# Designing a minibinder against a t-SNARE coiled-coil homology domain-containing protein

Target sequence: MAELQLQMLLEEKIPSGKRALIESDQNLAQVTDFCEDNYIQATDKRKALEETKAHTTQPLASAAYQINALANKVLHLLDIQASQLRRMESSINHLSQTVDIHKEKVARRKIGILTTNKNTSRTHKIIATCKYGAPCKVYSKTF

Starting binder sequence: NVLKEFLRFATEILRRSDNPAAKRLDRRIRRTAAARDDDDDDEETVQLAISFMLELVDIFLEDA

The predicted pose of the binder on its target:
């Protein structure tokens, strides 16, 4: 379900928001060009400025709305990606524990066969990879 | 001011990225905001915010 939400954001919602923002920018530029020409030609400059404010209020509000809407979609994308990274980290930590348990079982079997070595504490560096909490050899940029 | 509000949003997001393009955009946004009059939400200020938002979106779509 999160993968479908991510796909829709990347392929549809964010590109659609970009197009809407570009269209708002183009509309604002057209209205502004009109208002500038109207001001240059006006005999009453104060009235022309009031007309400019009236004509640009909605285009400016629309552009601000589109910026905010697109920003919220980017925040949603980041939230989904953060959740996916936390799930991958949990999976890597579980795999690291499984590997460490297996390495400990192998080390105990060797010690039992050759000698009785009661120093099986975590001070042995040969089997201490799990002490750092993350696998040193396992890198995963997926899942 | 739309640019200042966008700067606060952009700073939080771009700062968290390791992408060099995101760091360059963050510097450009802050430099542009510092050079402008803060009191106007005029057409030019909004168009700058639009341009920066589009660049920000492109950076995060590329990283995805």
């Amino acid at each position: 379900m999160a993968e479908l939400q991510l796909q829709m954001l990347l392929e549809e919602k964010i590109p659609s928001g970009k197009r809407a923002l570009i269209e708002s920018d183009q509309n604002l530029a057209q209205v502004t060009d009109f208002c500038e020409d109207n001001y240059i030609q006006a005999t009453d400059k104060r009235k022309a400025l009031e007309e400019t404010k009236a004509h640009t209020t909605q285009p400016l509000a629309s552009a601000a709305y589109q910026i905010n809407a697109l920003a919220n979609k980017v925040l949603h994308l980041l939230d989904i990606q953060a959740s996916q990274l936390r799930r991958m980290e949990s999976s890597i930590n579980h795999l690291s524990q499984t590997v460490d348990i297996h390495k400990e079982k192998v080390a105990r079997r060797k010690i039992g066969i050759l000698t009785t070595n009661k120093n099986t504490s975590r001070t042995h560096k040969i089997i201490a990879t799990c002490k750092y909490g993350a696998p040193c050899k396992v890198y995963s940029k997926t899942f | 001011n739309v640019l200042k509000e966008f700067l606060r949003f952009a700073t939080e997001i771009l700062r968290r990225s390791d992408n060099p393009a995101a760091k360059r955009l963050d510097r450009r946004i802050r430099r542009t905001a510092a050079a402008r009059d803060d009191d106007d939400d005029d057409e030019e200020t909004v168009q700058l915010a639009i341009s920066f938002m589009l660049e920000l979106v492109d950076i995060f779509l590329e990283d995805a």

Every structure and effect described here came from computational prediction, not from measurement.

## The central hydrophobic surface

The first candidate, Q47→N + V57→R, made the modelled interaction much weaker, so the starting sequence remained the working design. Both positions lay on the binder's third helix, where Q47 had grazed target D25, L28 and A29, and V57 had rested against target K18 and L70. The mutant could not be placed reliably on the target. A long, positive arginine plausibly suited neither the lysine nor the leucine, although the two mutations were not tested apart.

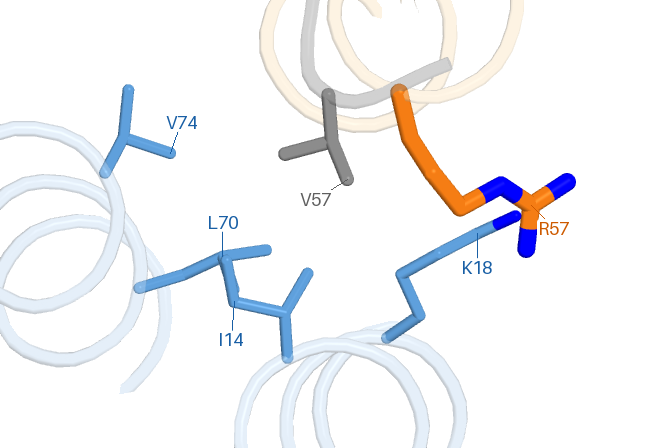
V57→R laid onto the earlier pose beside target I14, K18, L70 and V74, with the old side chain gray, the new one orange and target residues blue. Here and below, any dashes link polar atoms that lie close in one sampled model; the text follows the consensus of the predictions, so the two can differ.

I13→F + A49→W was also expected to hurt badly and was dropped. Binder I13, on helix 1, had leaned on target L78, while binder A49, on helix 3, had just reached target I67. No dependable pose emerged with the two aromatic rings in place. Closely packed helices leave little spare room, so one or both rings may have been too large despite being hydrophobic.

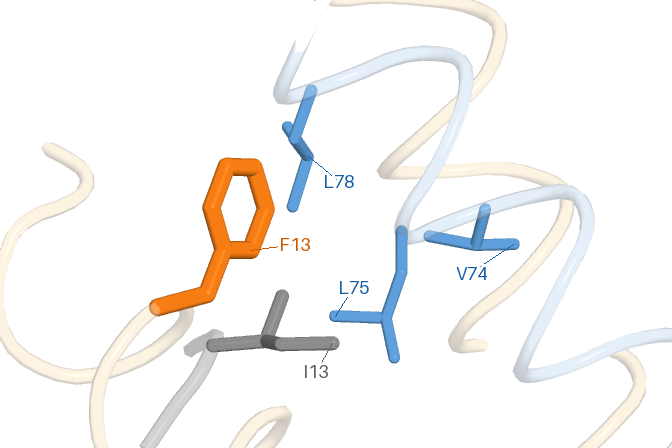
I13→F laid onto the earlier pose, with target V74, L75 and L78.

With M53→A, the modelled interaction became far weaker, and the methionine stayed. From the middle of helix 3, its flexible side chain had spanned target L21, L70 and A71. Alanine offers only a methyl group, and the candidate had no trustworthy docking arrangement. Because this mutation came alone, it pointed to binder M53 as a hydrophobic anchor.

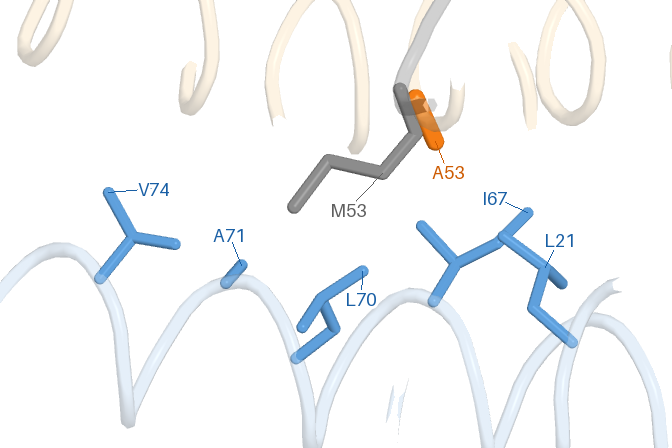
M53→A among target L21, I67, L70, A71 and V74.

I50→A strengthened the modelled interaction and entered the working design. One turn before M53, binder I50 had sat against target L21, D25 and I67. Alanine kept all of those neighbours, and binder V46 gained a contact with target A63. The smaller side chain may have let helix 3 settle more comfortably. Touching the target evidently did not mean that a residue needed all its bulk.

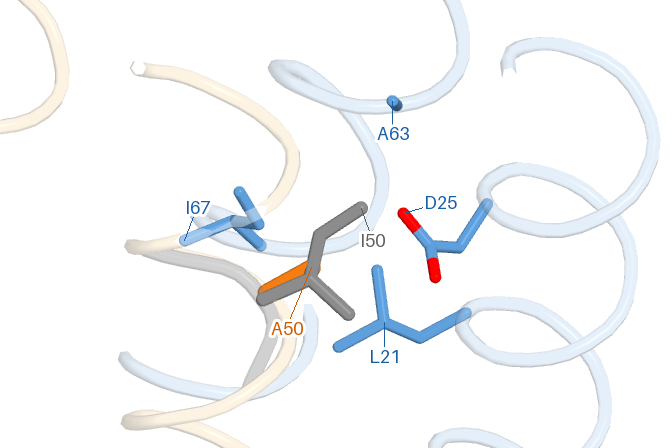
I50→A with target L21, D25, A63 and I67.

## The flanks of helix 3

L56→Q weakened the modelled interaction sharply and was not kept. Binder L56 had lain against target V74, a simple pairing of aliphatic side chains, whereas the mutant's position on the target was uncertain. Glutamine is similar in size to leucine but ends in a polar amide, for which a valine side chain offers no hydrogen bond. That mismatch was a likely cause.

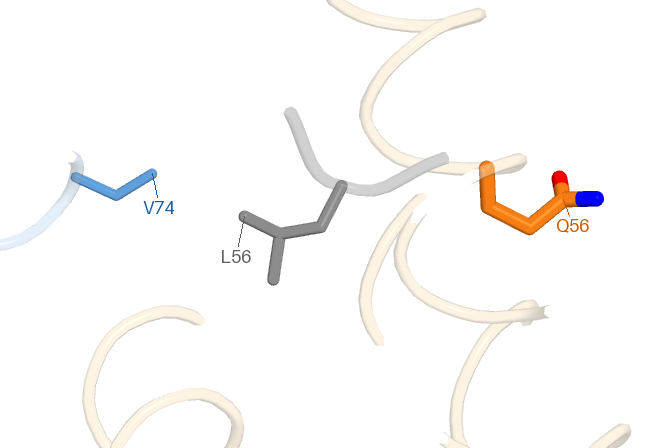
L56→Q laid onto the earlier pose next to target V74.

For F60→W, the prediction was a much weaker interaction, leaving the working design unchanged. Near the end of helix 3, binder F60 had covered target L78. With tryptophan there, no convincing complex was found. Both residues are aromatic, so the difficulty probably lay in accommodating the larger double ring.

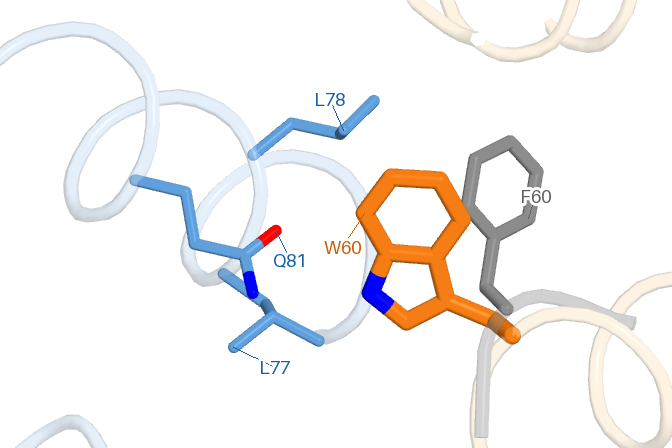
F60→W near target L77, L78 and Q81.

K23→R + Q47→R was expected to help, and both mutations were carried forward. Binder position 23, on helix 2, had no lasting contact with the target in either form. Binder Q47 had rested on target L28, while R47 lay along target L28 and A29 and formed a salt bridge with target D25. Arginine suits such a site because its hydrocarbon stem can pack while its charged tip reaches an acid. That made R47 the likelier contributor, though it was not isolated. The gain came even as binder E43 lost its hydrogen bond to target T56 and its packing with target T56 and L60.

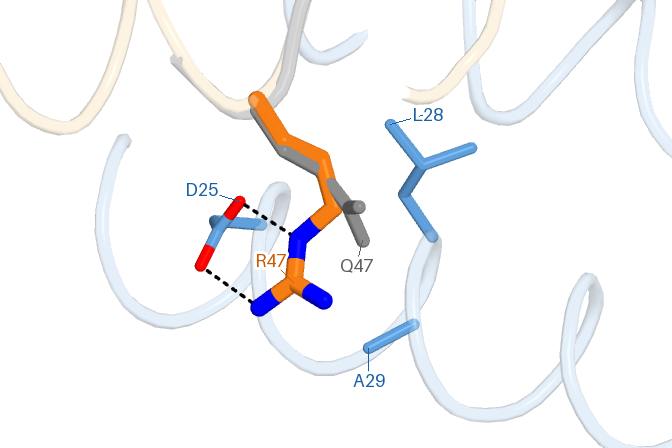
Q47→R beside target D25, L28 and A29.

## The tip of helix 1 and the face of helix 3

V2→E + E43→V left the modelled interaction far weaker and was discarded. On helix 1, binder V2 had brushed target A64 and I67, and glutamate retained only the light touch on A64. At the start of helix 3, valine met target L28 and T32 just as E43 had. New contacts appeared from binder F6, I13 and V57 to target I67, V74 and I14, respectively, so the contacts offered no clear explanation for so large a loss.

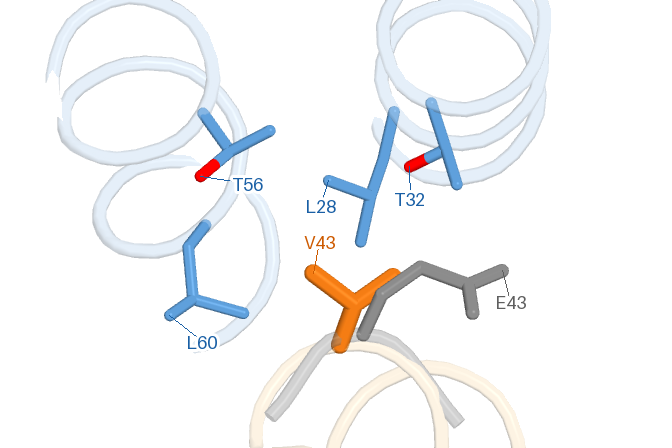
E43→V with target L28, T32, T56 and L60.

The pair L56→F + V57→I was expected to hurt greatly, and neither mutation was retained. Binder position 56 only skimmed target V74 before and after. At binder position 57, isoleucine kept target L70 but exchanged K18 for V74. Farther along, binder F60 gained target L77, while binder L61 and A64 lost their packing against target I14 and L10. The added bulk may have displaced the end of helix 3, but either mutation could have been responsible.

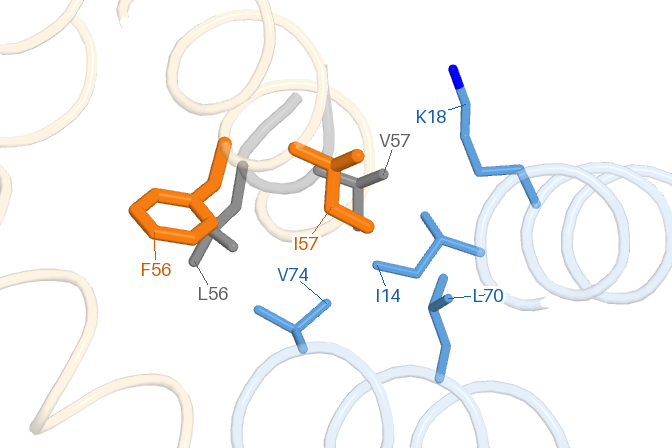
V57→I and L56→F with target I14, K18, L70 and V74.

On its own, V2→E made the modelled interaction much weaker and was rejected. The valine's faint contacts with target A64 and I67 disappeared, and glutamate found no consistent partner. This mutation was therefore sufficient for a large loss without E43→V. Such light contacts hardly explained the size of the effect, although a charge might have been unwelcome beside that nonpolar patch.

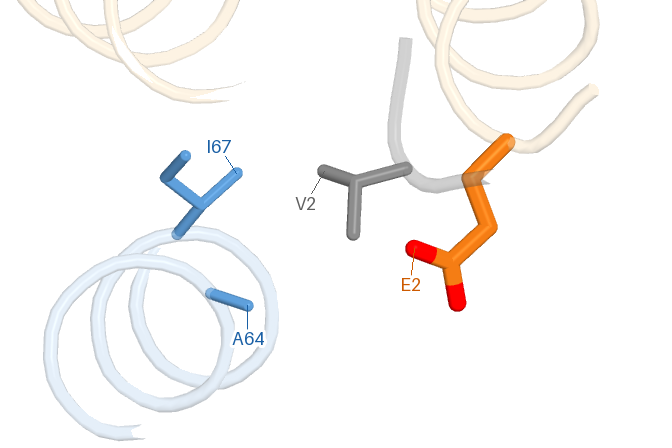
V2→E near target A64 and I67.

D42→E + L54→R produced a far weaker modelled interaction and was set aside. Binder D42, in the loop before helix 3, had only glanced off target L60, whereas binder L54 had nestled among target K18, L21 and I22. The candidate had no reliable pose. Arginine was the more suspicious change, since it would bring a positive charge against hydrophobic residues and a lysine, but its effect was not separated from the loop mutation.

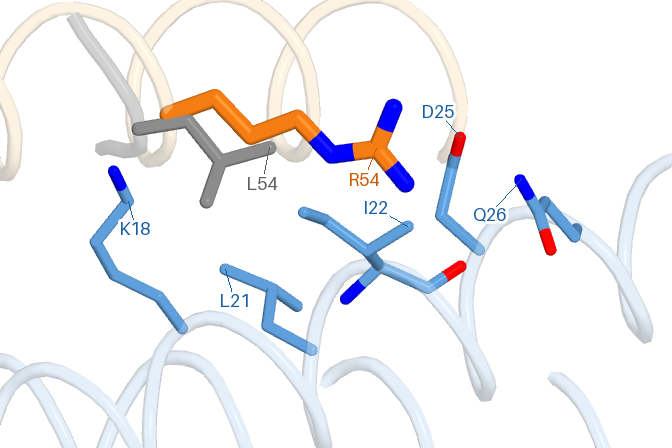
L54→R laid onto the earlier pose, with target K18, L21, I22, D25 and Q26.

M53→A, now tried alongside binder A50 and R47, was again expected to hurt severely and was not adopted. This time a pose was available, showing alanine only just reaching target L21, I67 and L70. Binder I13 picked up target V74 and L75, and binder R16 met target L78, but binder F9 lost target V74 and binder V46 lost target A63. The rearranged contacts apparently could not replace the methionine's central packing.

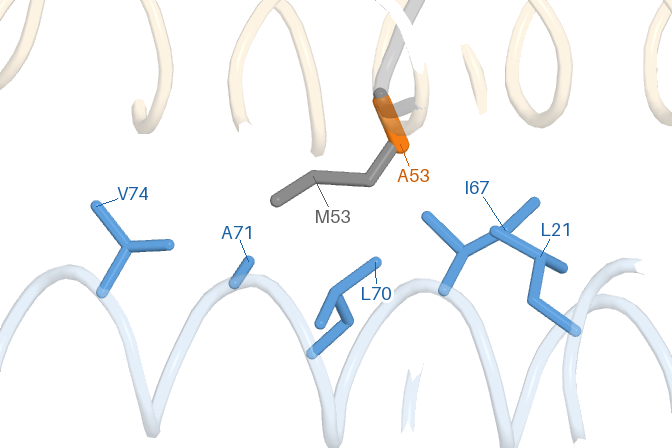
M53→A with target L21, I67, L70, A71 and V74.

## The chain ends and the patch around target L28

With N1→S + A64→S, the modelled interaction grew stronger, and both serines joined the working design. The binder's first residue made no persistent target contact in either form. At the other end, binder A64 had pressed against target L10, while serine lightly touched target L10 and Q81. Small polar residues generally suit exposed chain ends, but the contacts neither explained the gain nor showed which mutation supplied it.

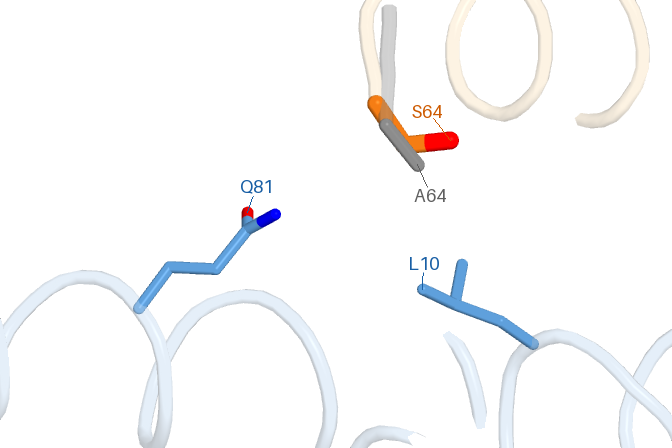
Binder A64→S beside target L10 and Q81.

R47→Q + L56→F weakened the modelled interaction, so the working design stood. Returning binder position 47 to glutamine removed the salt bridge to target D25 and the contact with target A29, leaving only L28. Binder F56 and F60 now sat against target V74, and binder V2 and A50 gained target I67 and D25, respectively. The loss despite this extra packing fitted a useful role for the salt bridge, although L56→F could also have contributed.

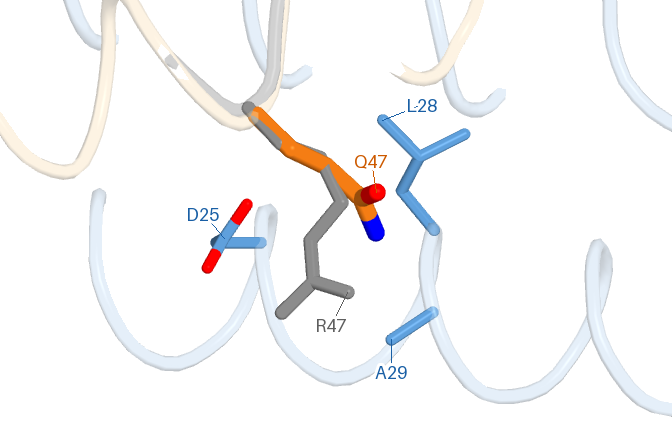
R47→Q with target D25, L28 and A29.

V46→P + D58→Q was expected to hurt a great deal and went no further. Binder V46 had fitted among target L28, L60 and A63, and binder D58 had formed a salt bridge with target K18. The mutant's placement was unresolved, and either change offered a plausible reason. Proline lacks the backbone hydrogen bond donor that a regular helix uses, while glutamine lacks the negative charge that paired with the lysine.

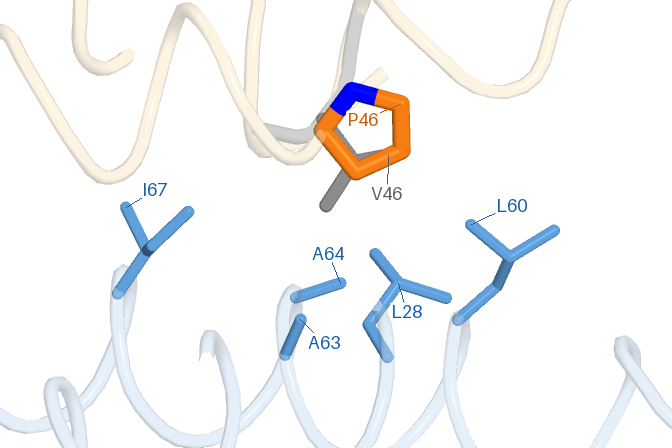
V46→P among target L28, L60, A63, A64 and I67.

E43→V alone left the modelled interaction about the same, and glutamate was retained. Valine preserved the contacts with target L28 and T32 and added target L60, with no evident benefit. Binder position 43 thus seemed to accept either a charged or a nonpolar side chain. This supported the view that V2→E had driven the loss when the two were combined.

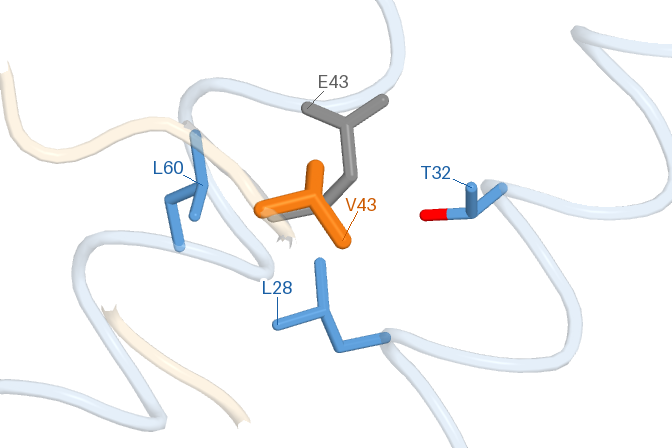
E43→V beside target L28, T32 and L60.

## The core and its margins

Repeated in the design with serine ends, M53→A made the modelled interaction weaker and was again left out. Methionine had engaged target L21, I67, L70 and A71, while alanine merely grazed the first three, and binder R47 lost its contact with target A29. The penalty was less severe than before, but its direction held in every background, which argued that this site needed a substantial side chain.

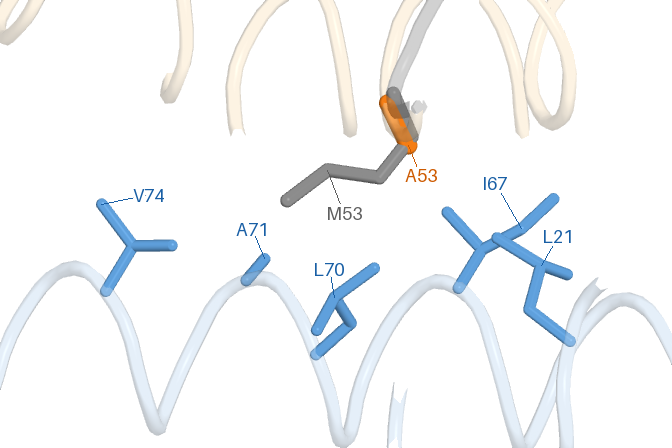
M53→A surrounded by target L21, I67, L70, A71 and V74.

In that same background, V2→E was expected to hurt, so valine stayed. Once more the light contacts with target A64 and I67 vanished without a stable replacement, although binder F6 gained target I67 and binder L61 gained target L10. The loss was smaller than in the earlier test. The preference for valine was consistent, but the contacts still left its cause unclear.

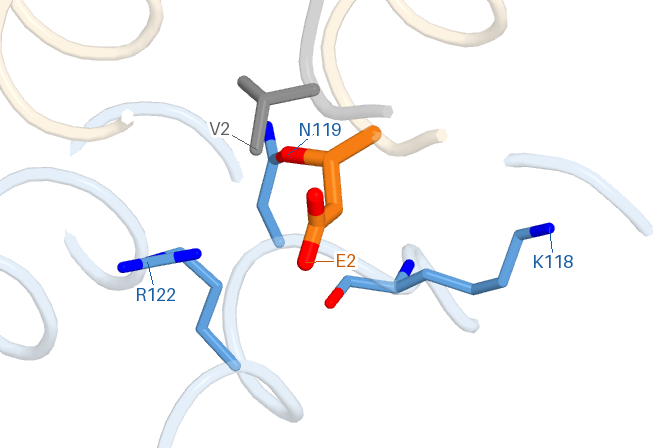
V2→E with the old binder laid onto the new pose, showing target K118, N119 and R122.

F60→A gave a stronger modelled interaction and was taken into the working design. The binder's phenylalanine had rested on target L78, whereas alanine made only slight contact with target V74 and L77. Reduced packing did not itself explain a gain. Taken with the large loss from tryptophan, however, the result suggested that bulk here interfered with the seating of helix 3.

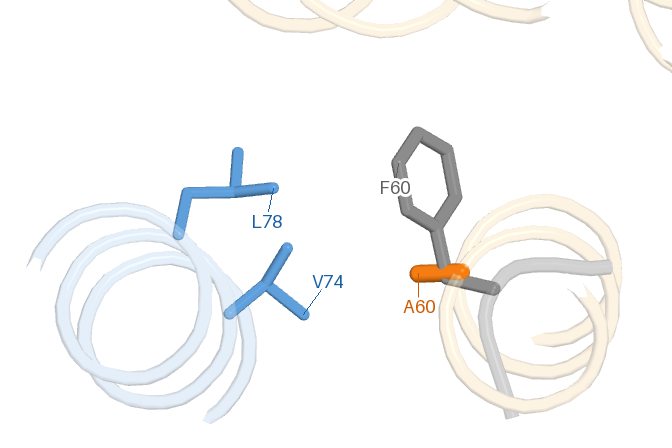
F60→A near target V74 and L78.

## The interface as a whole

The best design carried N1→S + K23→R + Q47→R + I50→A + F60→A + A64→S. Its modelled interaction was much stronger than that of the starting binder, and its interface was predicted with confidence.

Final binder sequence: SVLKEFLRFATEILRRSDNPAARRLDRRIRRTAAARDDDDDDEETVRLAASFMLELVDIALEDS

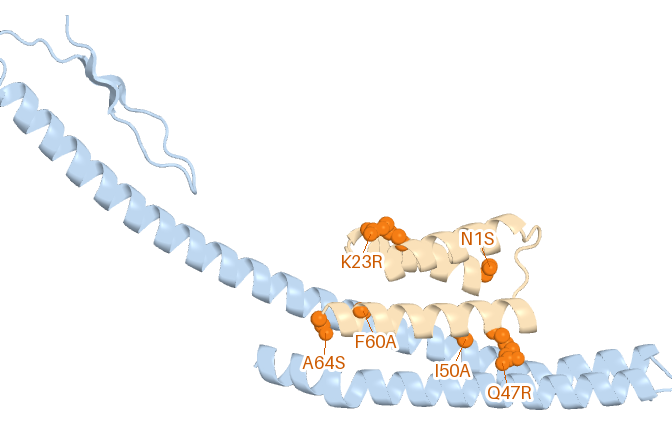
The final complex, with the target pale blue, the binder pale orange and side chains that differ from the start shown as orange spheres.

The predictions favored a hydrophobic stripe along binder helix 3, made of V46, A50, M53, L54, V57 and L61, with F9 and I13 on helix 1 covering target A71, V74, L75 and L78. Size mattered position by position. Single mutations supported a long, nonpolar methionine at binder position 53, reaching target L21, I67, L70 and A71, but small alanines at 50 and 60. Beside the stripe, the favored design paired binder R47 with target D25 and binder D58 with target K18, though the evidence for both salt bridges came from combined mutations. Binder position 43 tolerated glutamate or valine.

The predictions disfavored alanine at binder position 53, tryptophan at 60, glutamine in place of L56 and glutamate in place of V2. Less directly, paired mutations argued against arginine at 54 or 57, proline at 46, and added bulk at 13, 49, 56 or 57. Overall, they favored a closely fitted nonpolar face bordered by complementary charges, and extra contacts alone were a poor guide to a stronger modelled interaction.